# Mutating a minibinder against a GspE N-terminal domain

The target is the type II secretion system protein GspE N-terminal domain-containing protein from Actinomycetota.

Target sequence: MRPARLDHQFFDNEPRSQLGALLLRKGLLTNEELDQALEEREQGELLGEALVRLRICFEADIARVLGEQAQVDFADIDVTSVDRRAVQLLRKRDAVRMHAIPVRLHPDDTVSVAVADPTDETLLPQLKLALGGREVRLLVTTPSALRAAWSTAYN

Starting 88-residue minibinder: MRLSREERRRLAREKRREELLADIEMARRMIRRIARANGVRGARSPEEAVRRVKERFADEPGSDPVIWGRRRLEELRRAQEALRRLDA

The predicted pose of the binder on its target:
Amino acid sequence: MRPARLDHQFFDNEPRSQLGALLLRKGLLTNEELDQALEEREQGELLGEALVRLRICFEADIARVLGEQAQVDFADIDVTSVDRRAVQLLRKRDAVRMHAIPVRLHPDDTVSVAVADPTDETLLPQLKLALGGREVRLLVTTPSALRAAWSTAYN
Amino acid sequence: MRLSREERRRLAREKRREELLADIEMARRMIRRIARANGVRGARSPEEAVRRVKERFADEPGSDPVIWGRRRLEELRRAQEALRRLDA
């Protein structure tokens, strides 16, 4: 996918050129709303988090766009569909710290893990280490879905 | 807690109602935005707006405007149904 309407200046300012540009192109955000979110962003807050807090974008929309950036599928996780064997492979403390939850253990020992930010390049090595060196397949989900899943699955 | 059980349920229902109304307004706003960005003006309803966007991209049914328009309409319908059930 190539954003024909974007120039290299937008990609040089990471928060504005990657997520913001995709949201603008999809019609999910206006330039005015992007400027508002950047101006009102709290210290340490990611752009996607600000857009949700300010009620500019739906949480699921941000997750789906982040998944498109990272070429990962969106997981509409349901507690009843989460594989207990997969969940037990990762301590709750590590799951919460990495904003992740294992959702499926595949027959070939690969683990599908749903994460809040699939564009965080530090996650895959950390997950592989925490999962005993198993291969990891990333999925993206929303922070709200993760919190619900942690509360239910690690109870 | 100084509120009665009935008062707590009433406040919770009102909060849920406000949240659903906010979701409805946000979905409507996003549908209008998608429609305008893709040359659809003067639609009389969110359903018409999404349909006309789909028609403009009839040769590209998997394009972003069609997919996101459909998703917003689904969110709108879900919120409207939840509001009807809350008010019933």

Every structure and binding change described here is a computational prediction, not an experimental observation.

## 1. A22F and I34L

Is pairing A22F with I34L deleterious to binding? Yes, it is predicted to be, so the starting sequence remains the working design.

In the binder's first helix, Ala22 rests against the target's Arg55 and Ile34 grazes its Gly27. The variant cannot be placed reliably on the target. Phenylalanine may be too bulky beside Arg55, but the two mutations cannot be judged separately here.

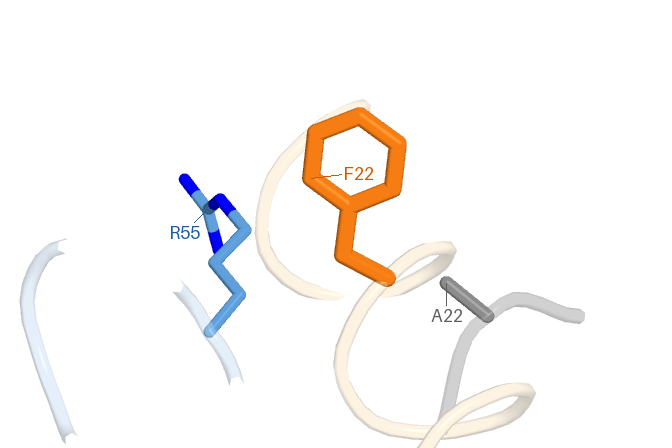
A22F beside Arg55, with the old side chain in gray, the new one in orange and target residues in blue. Here and below, any dashes link polar atoms that lie close in one sampled model; the description keeps to bonds found in a majority of the models.

## 2. M26Q

Would M26Q help or hurt the interaction? It is predicted to hurt, and Met26 stays.

The binder's Met26 lies along a target loop, touching Arg55, Ile56, Cys57 and Phe58. With glutamine, the binding arrangement becomes uncertain. The side chains are similar in length, so the likely problem is a polar amide on a largely hydrophobic patch.

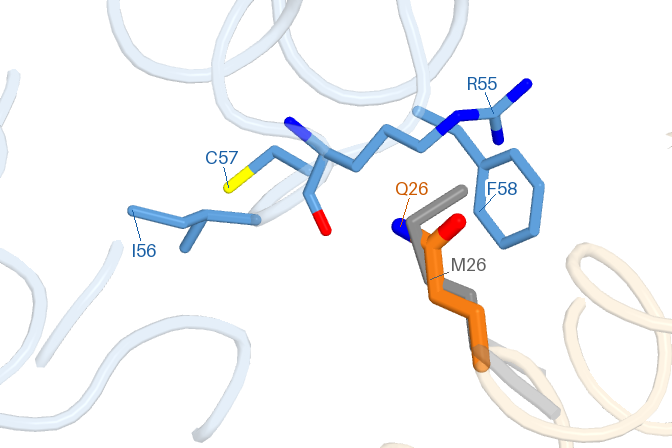
M26Q near target Arg55, Ile56, Cys57 and Phe58, with the variant overlaid on the earlier design's pose.

## 3. R33K and I34L

What is the expected effect of R33K with I34L? Binding is expected to improve, and both mutations enter the working design.

The binder's Arg33 touches the target's Thr30 and forms a salt bridge with its Glu33. Lysine keeps these contacts and adds hydrogen bonds to the backbone of target Leu28 and Ile56. Leu34, like the isoleucine before it, only skims the surface.

Elsewhere, binder Met30 gains contact with Cys57, while Asp23 and Arg72 lose contact with Phe58, and Arg29 gives up its salt bridge to Glu33. Lysine's new hydrogen bonds are a plausible source of the gain, though neither mutation is tested alone.

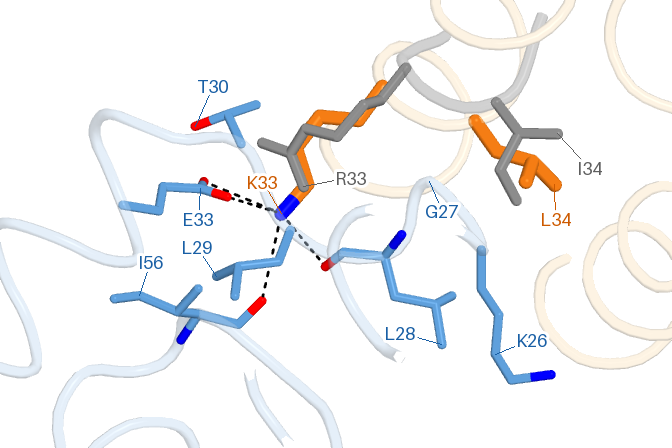
R33K and I34L with target residues including Gly27, Leu28, Thr30, Glu33 and Ile56.

## 4. W68F

Does W68F hurt or help binding? It hurts in the prediction, so the working design keeps tryptophan.

Trp68, in the binder's third helix, spans the target's Lys26, Leu28, Asp61, Arg64 and Val65. Phenylalanine retains only Lys26 and Leu28. The smaller ring seems unable to reach across to the target helix carrying the others.

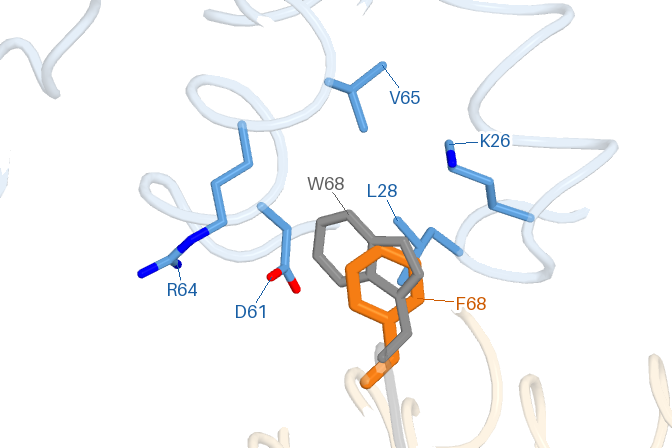
W68F among target Lys26, Leu28, Asp61, Arg64 and Val65.

## 5. K33S

Is K33S deleterious to binding? Yes, the predicted loss is large, and lysine stays.

The binder's Lys33 links the backbone of target Leu28 and Ile56 while pairing with Glu33. Serine is short and uncharged, so it probably cannot replace that network, and no dependable complex emerges.

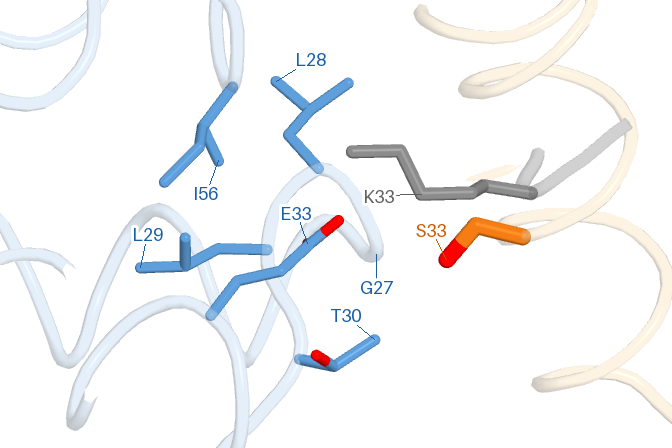
K33S near target Leu28, Thr30, Glu33 and Ile56.

## 6. A27F and M30V

Would A27F with M30V help or hurt? The pair is predicted to hurt, and neither is kept.

Binder position 27 touches the target's Phe58 as either alanine or phenylalanine. Binder Met30 sits against Cys57 and Phe58, whereas valine only brushes Ile56 and Phe58. The shorter, branched side chain may leave this patch underfilled, although A27F could also contribute.

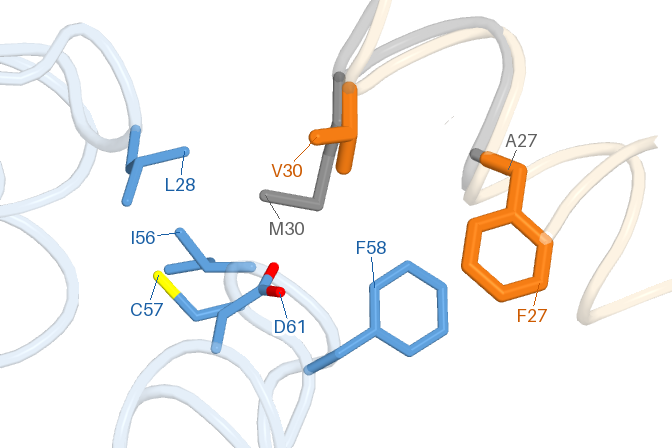
M30V and A27F with target Leu28, Ile56, Cys57, Phe58 and Asp61.

## 7. R71N

What should we expect from R71N? Weaker binding is predicted, so Arg71 remains.

The binder's Arg71 lies against the target's Arg64, placing like charges close together. Asparagine removes that repulsion but makes no lasting contact with the target. Contact from the long arginine side chain may be worth more than the repulsion costs.

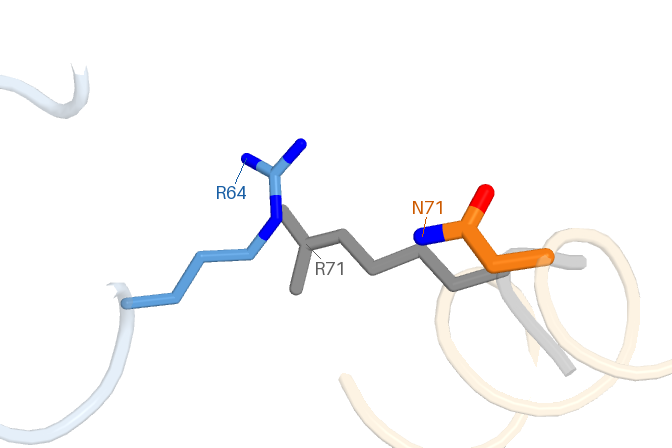
R71N beside target Arg64.

## 8. R29Y

Does R29Y hurt or help binding? It is predicted to hurt and is dropped.

The binder's Arg29 donates a hydrogen bond to the backbone of target Arg55. With tyrosine, the binder's position is poorly defined. A rigid ring may be unable to reach that backbone as flexible arginine does.

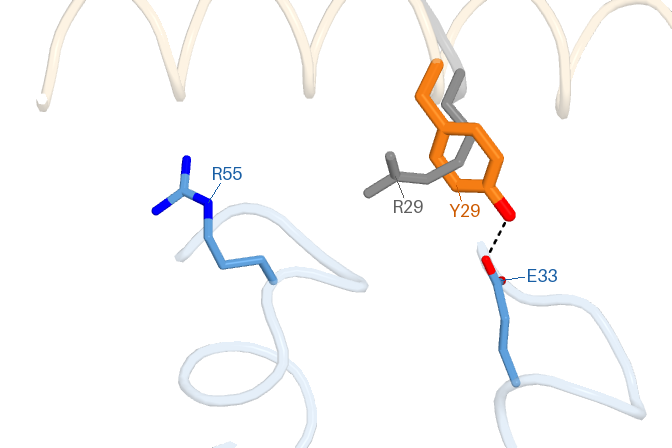
R29Y near target Glu33 and Arg55.

## 9. D64W

Is D64W deleterious to binding? Yes, according to the prediction, and the working design is unchanged.

Asp64, in the binder's third helix, forms a salt bridge with the target's Lys26 but also sits near its negatively charged Glu68. The tryptophan variant yields no trustworthy complex. Losing the charge pair and adding bulk probably outweigh any relief from repulsion.

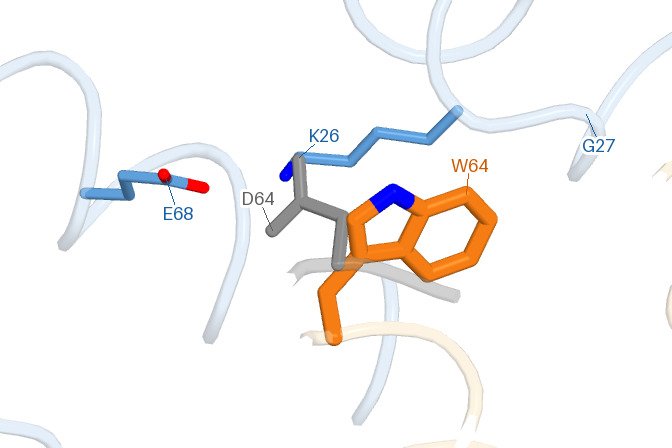
D64W with target Lys26, Gly27 and Glu68.

## 10. R29Y and R71W

Would R29Y with R71W help or hurt? The combination is predicted to hurt, and both arginines stay.

It replaces the binder residues that meet the target's Arg55 backbone and Arg64, and leaves the docking uncertain. R29Y already fares worse alone, so this shows only that R71W does not rescue it.

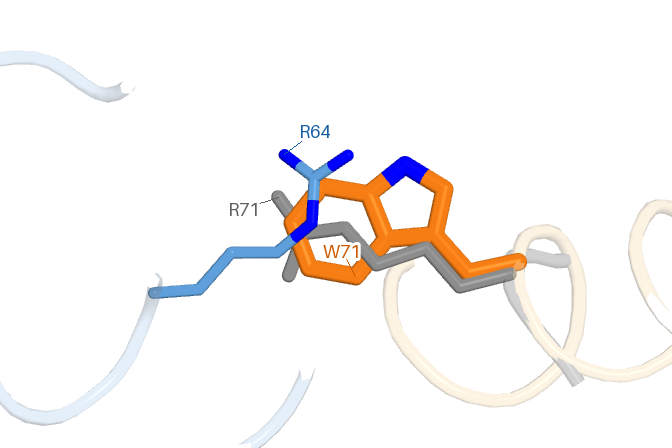
R71W beside target Arg64.

## 11. M26H

What is the expected effect of M26H? Binding is expected to fall sharply, so methionine remains.

The binder's Met26 covers the target loop from Arg55 to Phe58, while the histidine variant has no reliable placement. Together with M26Q, this suggests the site prefers a flexible, nonpolar side chain to a polar one.

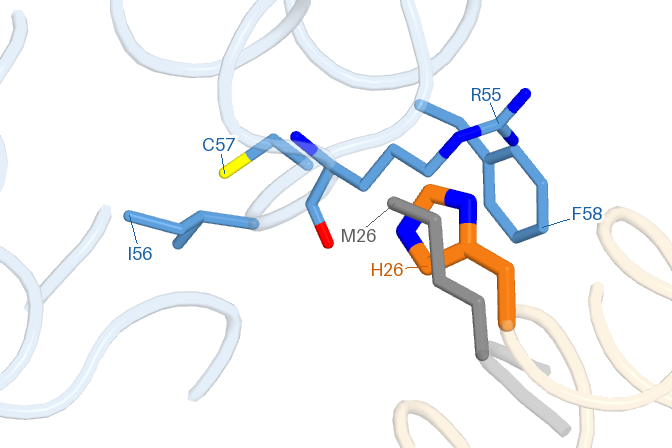
M26H near target Arg55, Ile56, Cys57 and Phe58.

## 12. A22L

Does A22L hurt or help binding? It is predicted to help, and it joins the working design.

By now the binder's Ala22 makes only glancing contact with target Arg55. Leucine settles against it more fully, plausibly using the hydrocarbon stretch of the arginine side chain. The earlier A22F variant suggests that extra size alone is not enough, though it also carried I34L.

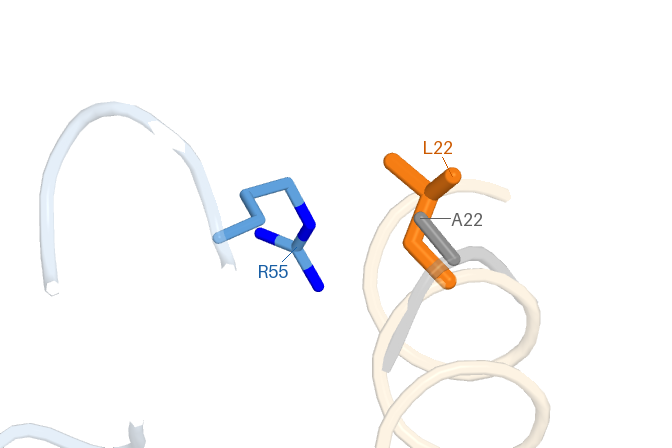
A22L beside target Arg55.

## 13. W68A

Is W68A deleterious to binding? Yes, severely so in the prediction, and Trp68 stays.

Alanine removes the binder's broad ring from between target Lys26, Leu28, Asp61, Arg64 and Val65, and the complex is no longer well defined. With phenylalanine worse and alanine far worse, the area covered here appears to matter.

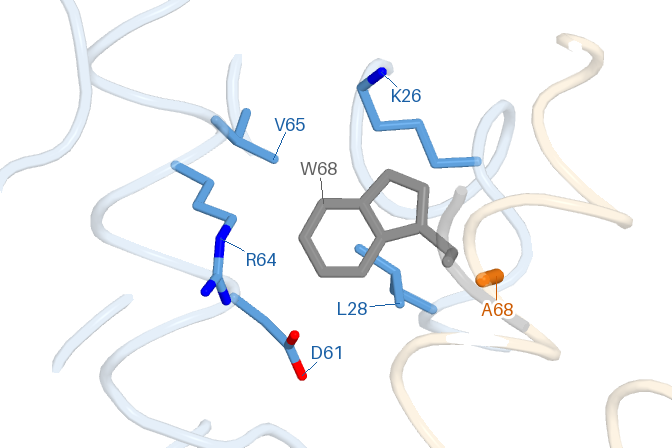
W68A among target Lys26, Leu28, Asp61, Arg64 and Val65.

## 14. R72H

Would R72H help or hurt? It is predicted to help greatly, and the working design takes it on.

Arg72, in the binder's third helix, forms a salt bridge with target Asp61. Histidine hydrogen-bonds to Asp61 instead and nestles against both it and Phe58. A compact polar ring seems well suited to a spot where an acid neighbors an aromatic residue.

The gain comes despite lost contacts elsewhere: binder Met26 with Ile56, Met30 with Cys57, and Trp68 with Lys26.

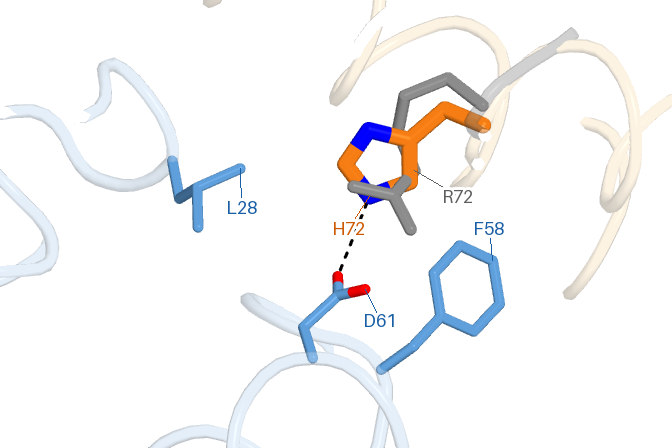
R72H with target Leu28, Phe58 and Asp61.

## 15. M30F

What should we expect from M30F? A large drop in binding is predicted, so Met30 is retained.

The binder's Met30 now touches target Leu28 and Phe58, but phenylalanine keeps only Leu28. Binder Lys33 also loses its hydrogen bonds to the Leu28 and Ile56 backbone, while Asp64 is no longer close to Glu68. The rigid ring may shift the fit enough to disrupt the neighboring lysine.

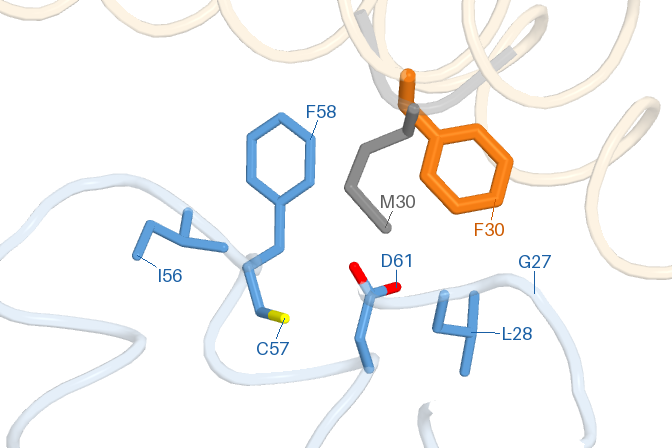
M30F with target residues including Leu28, Ile56, Cys57 and Phe58.

## 16. K33H

Does K33H hurt or help binding? It is predicted to hurt badly, and lysine stays.

Histidine still touches the target's Thr30 and hydrogen-bonds to its Glu33, but lacks lysine's salt bridge and backbone hydrogen bonds. Binder His72 also loses its close fit against Asp61. Arg29 regains its salt bridge to Glu33 and Met30 its contact with Cys57, yet these evidently do not compensate. Lysine's reach and charged tip both seem important.

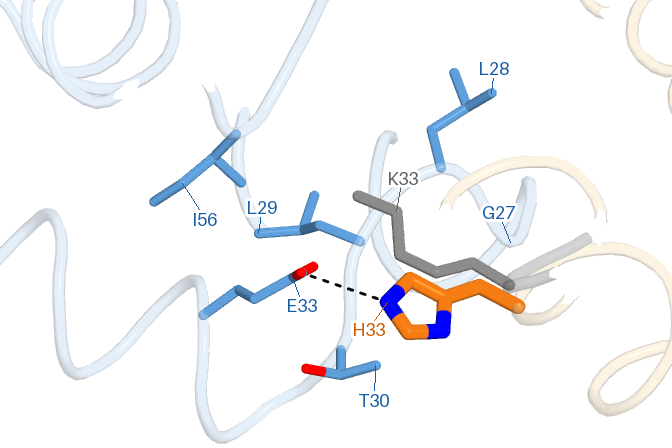
K33H near target Leu28, Thr30, Glu33 and Ile56.

## What this target wants from a binder

The best design carries A22L, R33K, I34L and R72H. It is predicted to bind far better than the starting design, with a confidently modelled interface.

Final sequence: MRLSREERRRLAREKRREELLLDIEMARRMIRKLARANGVRGARSPEEAVRRVKERFADEPGSDPVIWGRRHLEELRRAQEALRRLDA

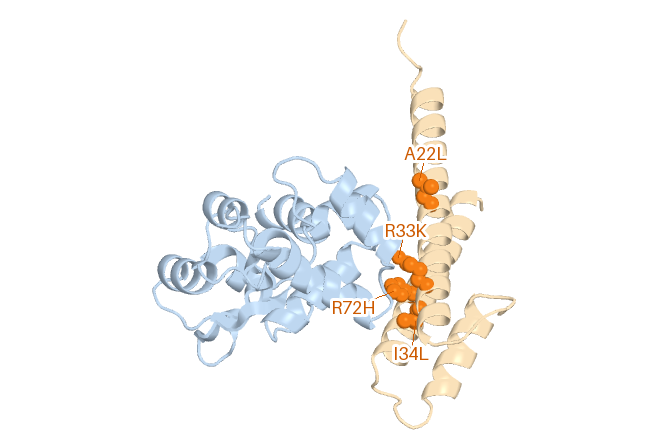
The whole final complex, with the target in pale blue, the binder in pale orange and side chains that differ from the start as orange spheres.

On the binder's first helix, the predictions favor flexible, nonpolar methionines at positions 26 and 30, covering the target's Leu28 and its loop from Arg55 to Phe58. Target Arg55 suits leucine at binder position 22, a salt bridge from Asp23 and a backbone hydrogen bond from Arg29. Position 33 does best with lysine, which pairs with target Glu33 and reaches the backbone of Leu28 and Ile56.

On the third helix, they favor a broad tryptophan at position 68 and histidine at 72, against the target's Phe58 and Asp61. Binder Asp64, paired with target Lys26, and Arg71, against target Arg64, both fare better than the replacements tried, despite nearby like charges.

The predictions argue against polar residues at binder position 26, shorter residues at 33, a smaller side chain at 68, and bulky rings at 29, 30 or 64.